Mutating a nanobody against an Abiotrophia defectiva helix-turn-helix protein

The target was a DNA-binding helix-turn-helix protein from Abiotrophia defectiva, possibly a single domain of it: MLKDDHSVGSNIRDIREQLGISKVGLAERIGIHRNAVAKIESGERKLNQKGLKVFARALGVTVQDILAGI

The starting nanobody, numbered sequentially along its chain, was: QVQLVESGGGLVQAGGSLRLSCAASGAVSSIAVMTWFRQAPGKEREFVAAVLIGSGATTYLPSVKGRFTISRDNAKNTVYLQMSSLKPEDTAVYYCGGAARFRGRSAEGYDYWGQGTQVTVSS

This is the structural model for those sequences.
Amino acid sequence: MLKDDHSVGSNIRDIREQLGISKVGLAERIGIHRNAVAKIESGERKLNQKGLKVFARALGVTVQDILAGI
Amino acid sequence: QVQLVESGGGLVQAGGSLRLSCAASGAVSSIAVMTWFRQAPGKEREFVAAVLIGSGATTYLPSVKGRFTISRDNAKNTVYLQMSSLKPEDTAVYYCGGAARFRGRSAEGYDYWGQGTQVTVSS
Repeated sequence: MLKDDHSVGSNIRDIREQLGISKVGLAERIGIHRNAVAKIESGERKLNQKGLKVFARALGVTVQDILAGI
Repeated sequence: QVQLVESGGGLVQAGGSLRLSCAASGAVSSIAVMTWFRQAPGKEREFVAAVLIGSGATTYLPSVKGRFTISRDNAKNTVYLQMSSLKPEDTAVYYCGGAARFRGRSAEGYDYWGQGTQVTVSS
């Protein structure tokens, strides 16, 4: 069963903020526009398995960390 | 249910070191982040350091970075706060918090709390 991308997006935002990384900074690490980071964090844009791995690597965490509590 | 128990607090002179422990028991697999907060008299709880359970990634309050180290022993379900170069302004009750989801640095986002352990740094 797939988790709601709103919950994934909020976990990404919380992890990013807890680690002190800006949206622009995360966007630069991934190589995407900061607007795309914003849409992912709001749940407006969904991540597939590949996207989850990309964000986890950029944040220095695991996919499990991003999916925690979902 | 998760229970958190802090220990290791005490009185120490400025420049000294202390190691706090937070032992977790119960449904510990549900915890995604463990965090140290502190509260000085008349102040709000202040974020100190956090560790993400899955990856082991850490983050720190800027004023303690380089002096405090948070670490985790997965086998014992225990998180530590190694404090060094202690200053009188580090005096506070230190609390261990745990959450099933990453909720940022606000104390309001944490589901589980310990009883607190007093750290007093004399000049």

All structures and changes in binding described here were predicted by a computational model, and none was measured.

Round 1. S55T/A57S, in the binder's CDR2, likely made a poorer binder than the incumbent, then the starting design. The mutations added a methyl group at 55 and a hydroxyl at 57. Neither design could be placed reliably on the target, so there were no contacts to explain the loss.

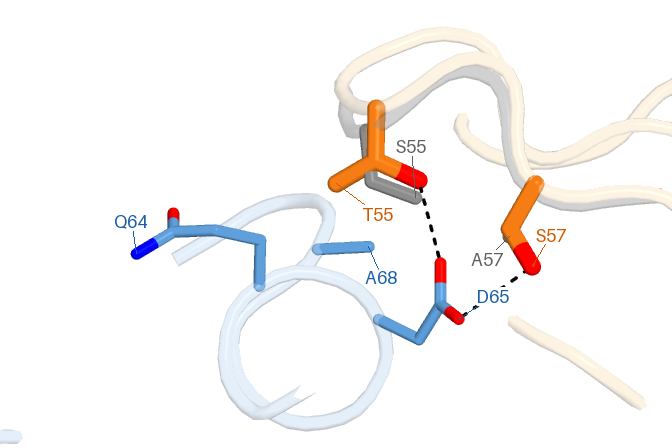
S55T/A57S near target Q64, D65 and A68, with the old binder laid onto the new pose, old side chains in gray, new ones in orange and target residues in blue. These views use one predicted model apiece and draw its polar contacts as dashes; the text counts only contacts that most of the models share.

Round 2. A32I/S55T/F102L was a predicted regression from the incumbent. It enlarged a CDR1 side chain, branched position 55 and removed an aromatic ring from CDR3. The binding mode stayed uncertain, and no single mutation could be blamed.

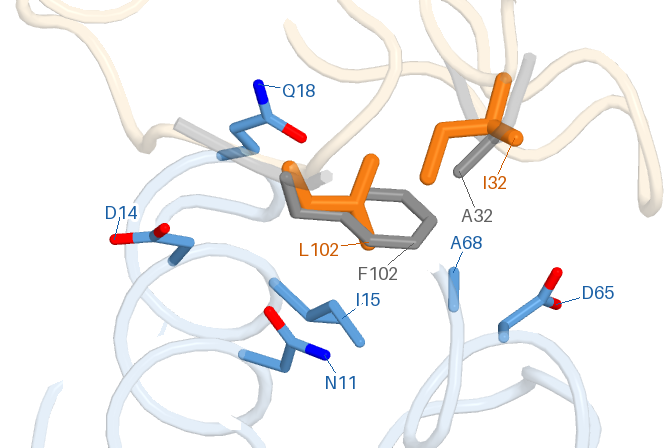
F102L and A32I with target N11, D14, I15, Q18, D65 and A68.

Round 3. With A57L/F102N, predicted affinity was roughly maintained. Binder position 57 gained hydrophobic bulk while 102 became smaller and polar. Without a trustworthy pose, I could not tell whether both were harmless or one offset the other. The starting design stayed.

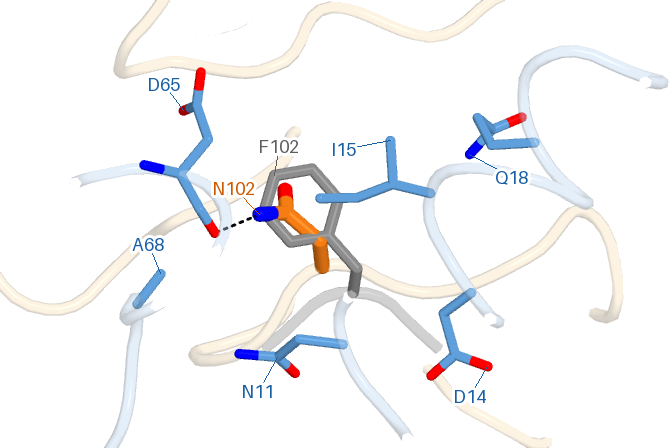
F102N with target N11, D14, I15, Q18, D65 and A68.

Round 4. A100I left the binder likely on par with the incumbent. The larger aliphatic side chain in CDR3 did not settle the nanobody onto any particular site, and it was not kept.

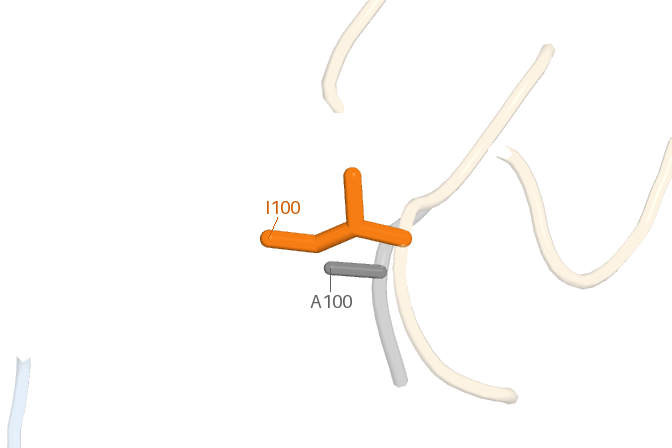
A100I, with no target residue near enough to draw.

Round 5. A32G/R101H/F102L came out as a predicted step back. It removed a methyl group from CDR1, and a full positive charge and a phenyl ring from CDR3. Again the complex was too uncertain to suggest a cause.

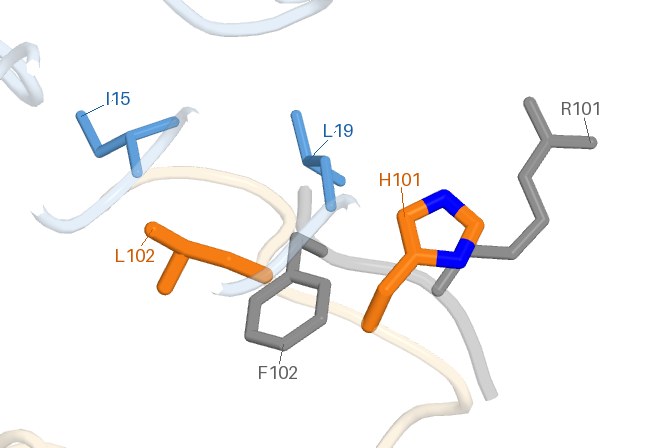
R101H and F102L with target I15 and L19, the old binder laid onto the new pose.

Round 6. G104E worsened the predicted affinity. Replacing glycine with glutamate restricts the CDR3 backbone and adds a negative charge. Either might have mattered, but neither design had a dependable pose in which to check.

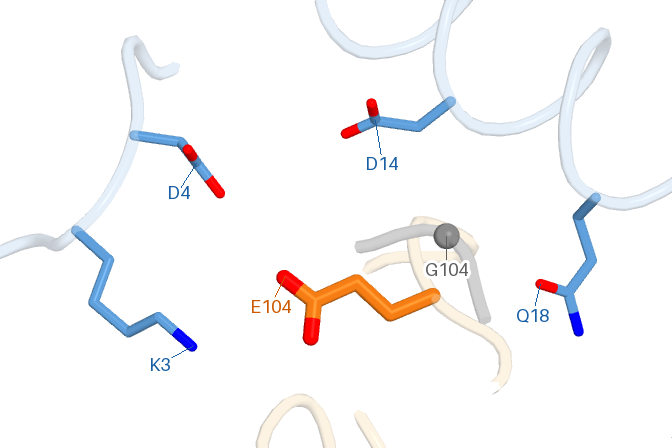
G104E with target K3, D4, D14 and Q18.

Round 7. G54S/A100I likely made a better binder and became the incumbent. An interface could now be read: binder S54 hydrogen-bonded to target T62 and Q64 and rested against Q64, while I100 only grazed target A68 and G69. Since A100I alone had been neutral, the serine probably made the difference, at least alongside I100. Its hydroxyl offered these polar partners something glycine could not.

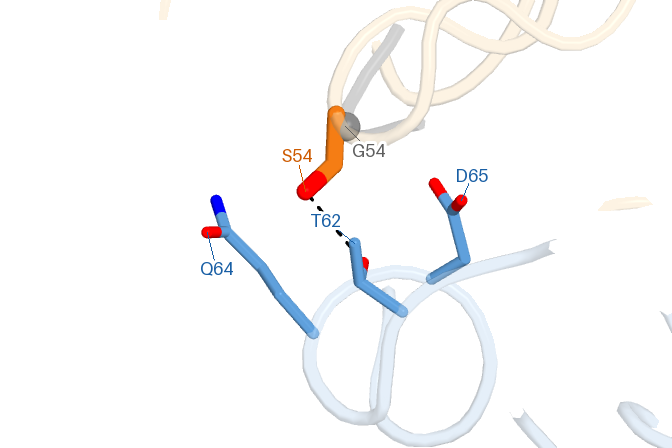
G54S with target T62, Q64 and D65.

Round 8. T35K/S55Y/Y110F was a large predicted regression. In the incumbent, binder S55 lay against target V61 and hydrogen-bonded to D65 through both side chain and backbone, whereas T35 and Y110 merely brushed target Q18. The variant had no reliable pose. Tyrosine may have been too large for the serine's place, though the other mutations could also have contributed.

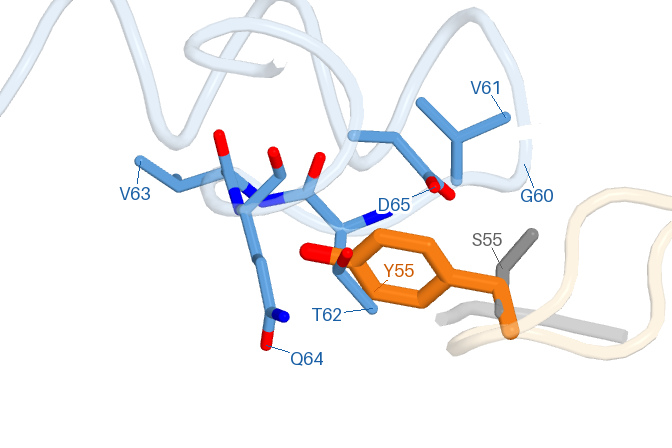
S55Y with target G60 through D65, the variant laid onto the earlier design's pose.

Round 9. With S55I/R103N, predicted affinity fell sharply and the binding mode became uncertain. Binder R103 had made only glancing contact with target D14, although losing its charge near an acid might have mattered. Isoleucine at 55 could not supply the serine's side-chain hydrogen bond to target D65. Threonine, tyrosine and isoleucine had now all appeared in losing variants, consistent with a preference for a small, unbranched polar residue, but none was tested alone.

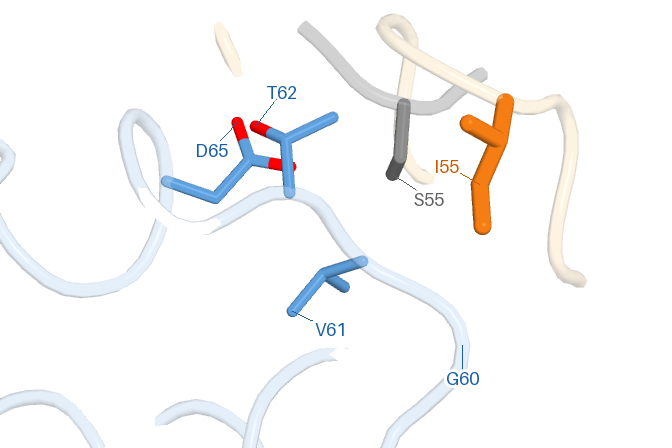
S55I with target G60, V61, T62 and D65.

Round 10. S106K likely gave a better binder and was carried forward. Neither serine nor lysine at this CDR3 position touched the target consistently. Elsewhere, binder T59 and R105 gained hydrogen bonds to the backbone of target L19, and Y110 gained one to Q18, while S54 lost its bond to T62. The effect was presumably indirect, perhaps through loop shape or attraction to the site's acidic residues.

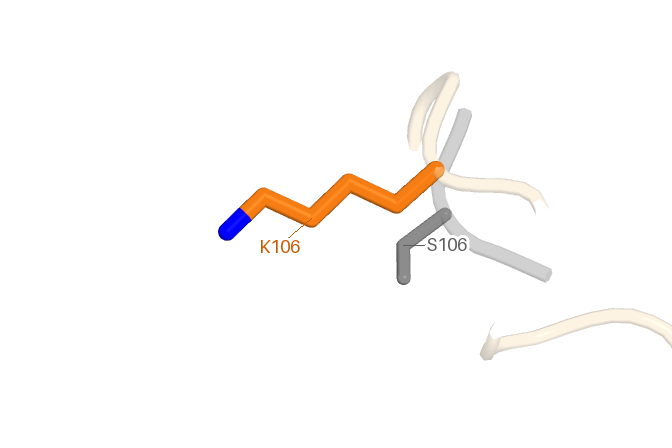
S106K, with no target residue near enough to draw.

Round 11. F102L/R105Y was a steep predicted regression. Binder F102 had sat against target D14, I15 and D65, and R105 had lain along Q18, hydrogen-bonding to the backbone of Q18 and L19. The variant could not be placed with confidence. Leucine lacks the ring's flat surface, and tyrosine cannot reproduce arginine's multiple donors, so either mutation could have been responsible.

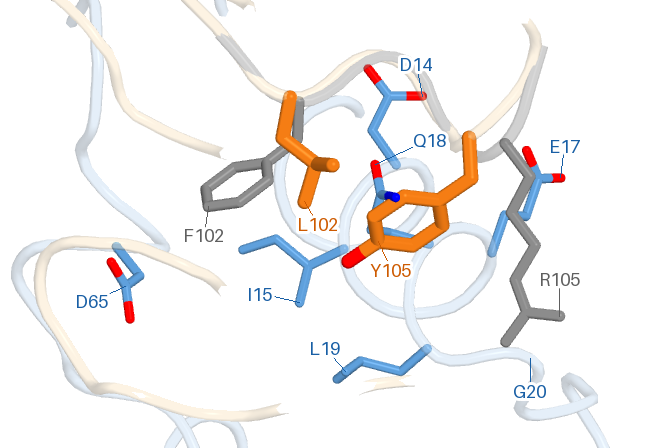
F102L/R105Y with target D14, I15, Q18, L19 and D65, the variant laid onto the earlier design's pose.

Round 12. With T35N/L52Y, predicted affinity worsened greatly and the defined pose was lost. Binder T35 had only skimmed target Q18, and L52 had sat loosely over I15, Q18, L19 and V61. That mostly aliphatic patch might have lacked room for tyrosine, but the effect of T35N could not be separated out.

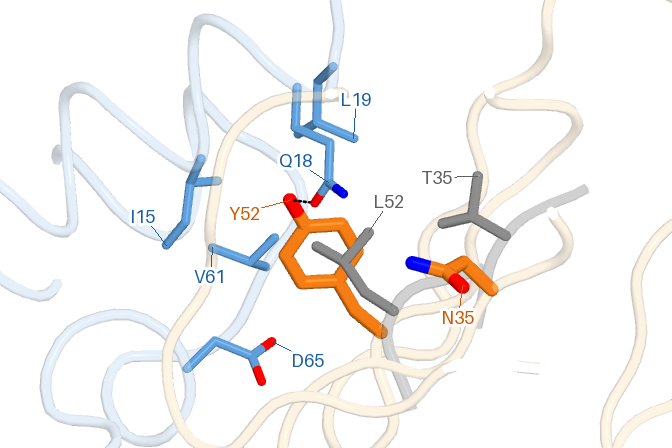
T35N/L52Y with target I15, Q18, L19, V61 and D65.

Round 13. L52I/S54D/F102H likely made a far better binder and took over as incumbent. Where the leucine had been loose, binder I52 nestled against target L19, V61 and D65. S54 had been only lightly touching target T62, Q64 and D65; D54 pressed against T62 and Q64, hydrogen-bonded to both, and bonded through its backbone to D65, despite the nearby like charge. H102 kept the phenylalanine's contact with target D14 and I15, reached N11, and hydrogen-bonded to the D65 backbone. Elsewhere, binder A50 and T59 settled against target Q18 and S55 gained a backbone bond to D65, while T59 and R105 lost their bonds to the L19 backbone. All three new side chains looked well matched, but this round could not divide the credit.

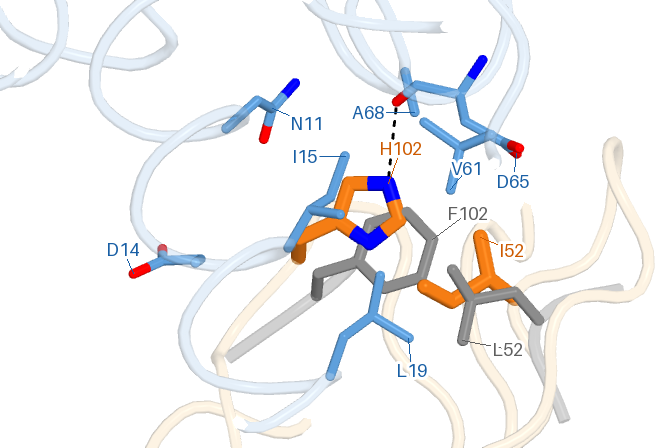
F102H and L52I with target N11, D14, I15, L19, V61, D65 and A68.

Round 14. I52L/H102L was a large predicted regression, leaving no dependable pose. It replaced the isoleucine seated on target L19, V61 and D65, and the histidine that bridged N11, D14 and I15 to the D65 backbone. Leucine at 102 could not make that hydrogen bond. Every variant carrying it had fared worse, though always in company with other mutations.

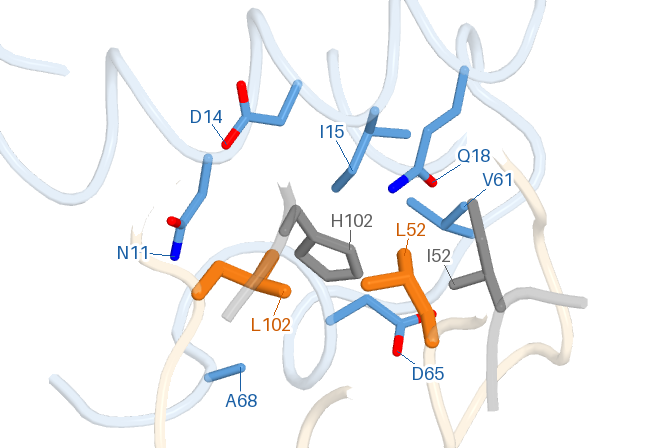
I52L/H102L with target N11, D14, I15, Q18, V61, D65 and A68.

Round 15. With V28T/D54S/H102F, predicted affinity dropped steeply, although a pose survived. Binder position 28 had no consistent target contact either way. S54 hydrogen-bonded to target D65 but lacked the aspartate's hold on T62 and Q64. F102 lay against target D14, I15 and D65, without the N11 contact or the backbone bond. Packing also loosened elsewhere: binder A50 came away from target Q18, I52 from D65 and S55 from V61. The two reversions were the likelier culprits.

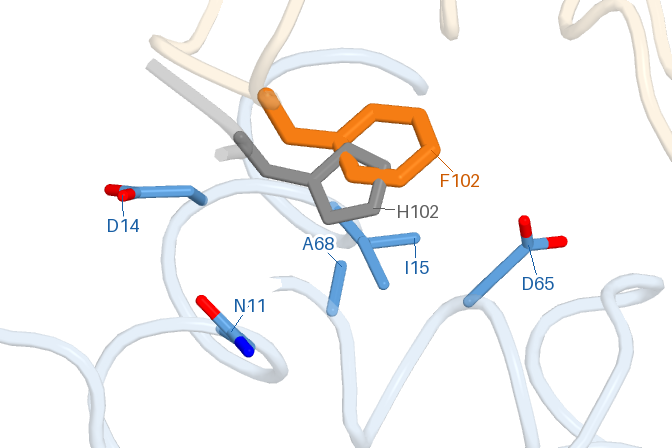
H102F with target N11, D14, I15, D65 and A68.

Round 16. H102F alone likely made a far poorer binder than the incumbent, and the model could no longer place it reliably. This isolated the histidine's value in this background. Both side chains offer a flat ring, but only histidine can hydrogen-bond to the backbone of target D65, and its polarity probably suits N11 and D14 better. The contacts did not explain why the same reversion had retained a pose in round 15.

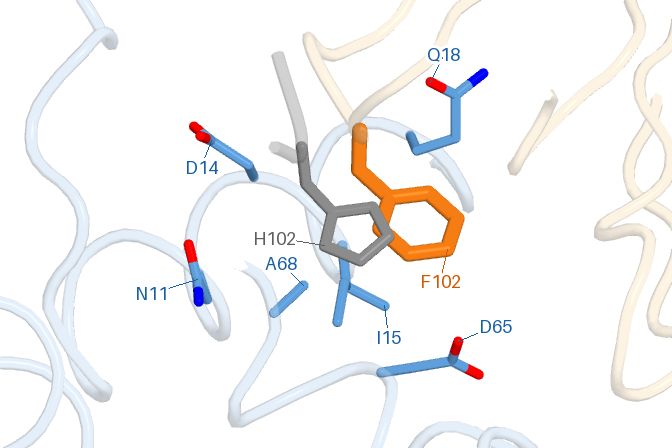
H102F with target N11, D14, I15, Q18, D65 and A68.

The best design was that of round 13, carrying L52I/G54D/A100I/F102H/S106K relative to the start. It was predicted to bind far better than the starting nanobody, with moderate confidence in its interface. Its sequence was: QVQLVESGGGLVQAGGSLRLSCAASGAVSSIAVMTWFRQAPGKEREFVAAVIIDSGATTYLPSVKGRFTISRDNAKNTVYLQMSSLKPEDTAVYYCGGAIRHRGRKAEGYDYWGQGTQVTVSS

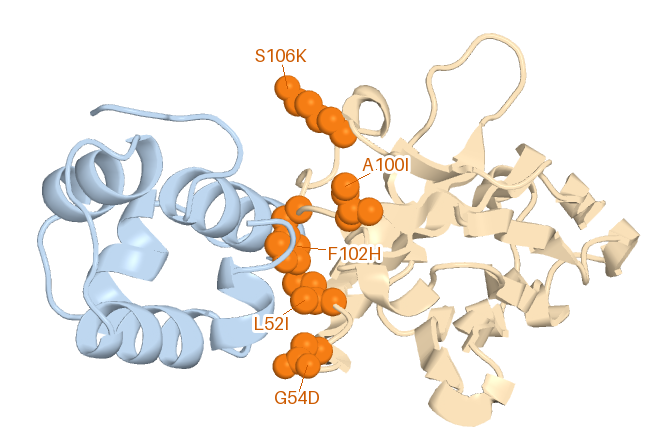
The whole final complex, with the target in pale blue, the binder in pale orange and side chains that differ from the start as orange spheres.

For this target, the predictions favored a binder whose CDR2 and CDR3 together covered the hydrophobic I15, L19 and V61 and hydrogen-bonded to the polar groups around them. The clearest preference was at binder 102, for a polar ring, histidine, that could lie against target N11, D14 and I15 and bond to the D65 backbone. In CDR2, with less certain individual credit, they favored a branched aliphatic isoleucine at 52 against target L19 and V61, a hydrogen-bond acceptor such as aspartate at 54 for T62 and Q64, and a small serine at 55 for D65.

Target Q18 was the other modelled anchor, met by binder A50, T59, the backbone of G104 and the long, hydrogen-bonding R105. At the edge, binder R101 bonded to target H6 and rested on G69, and lysine at 106 was favored without steady contact. The predictions argued most directly against phenylalanine in place of H102 and glutamate at 104. From combined mutations only, they also cautioned against leucine at 102, tyrosine at 52 or 105, and anything bulkier than serine at 55.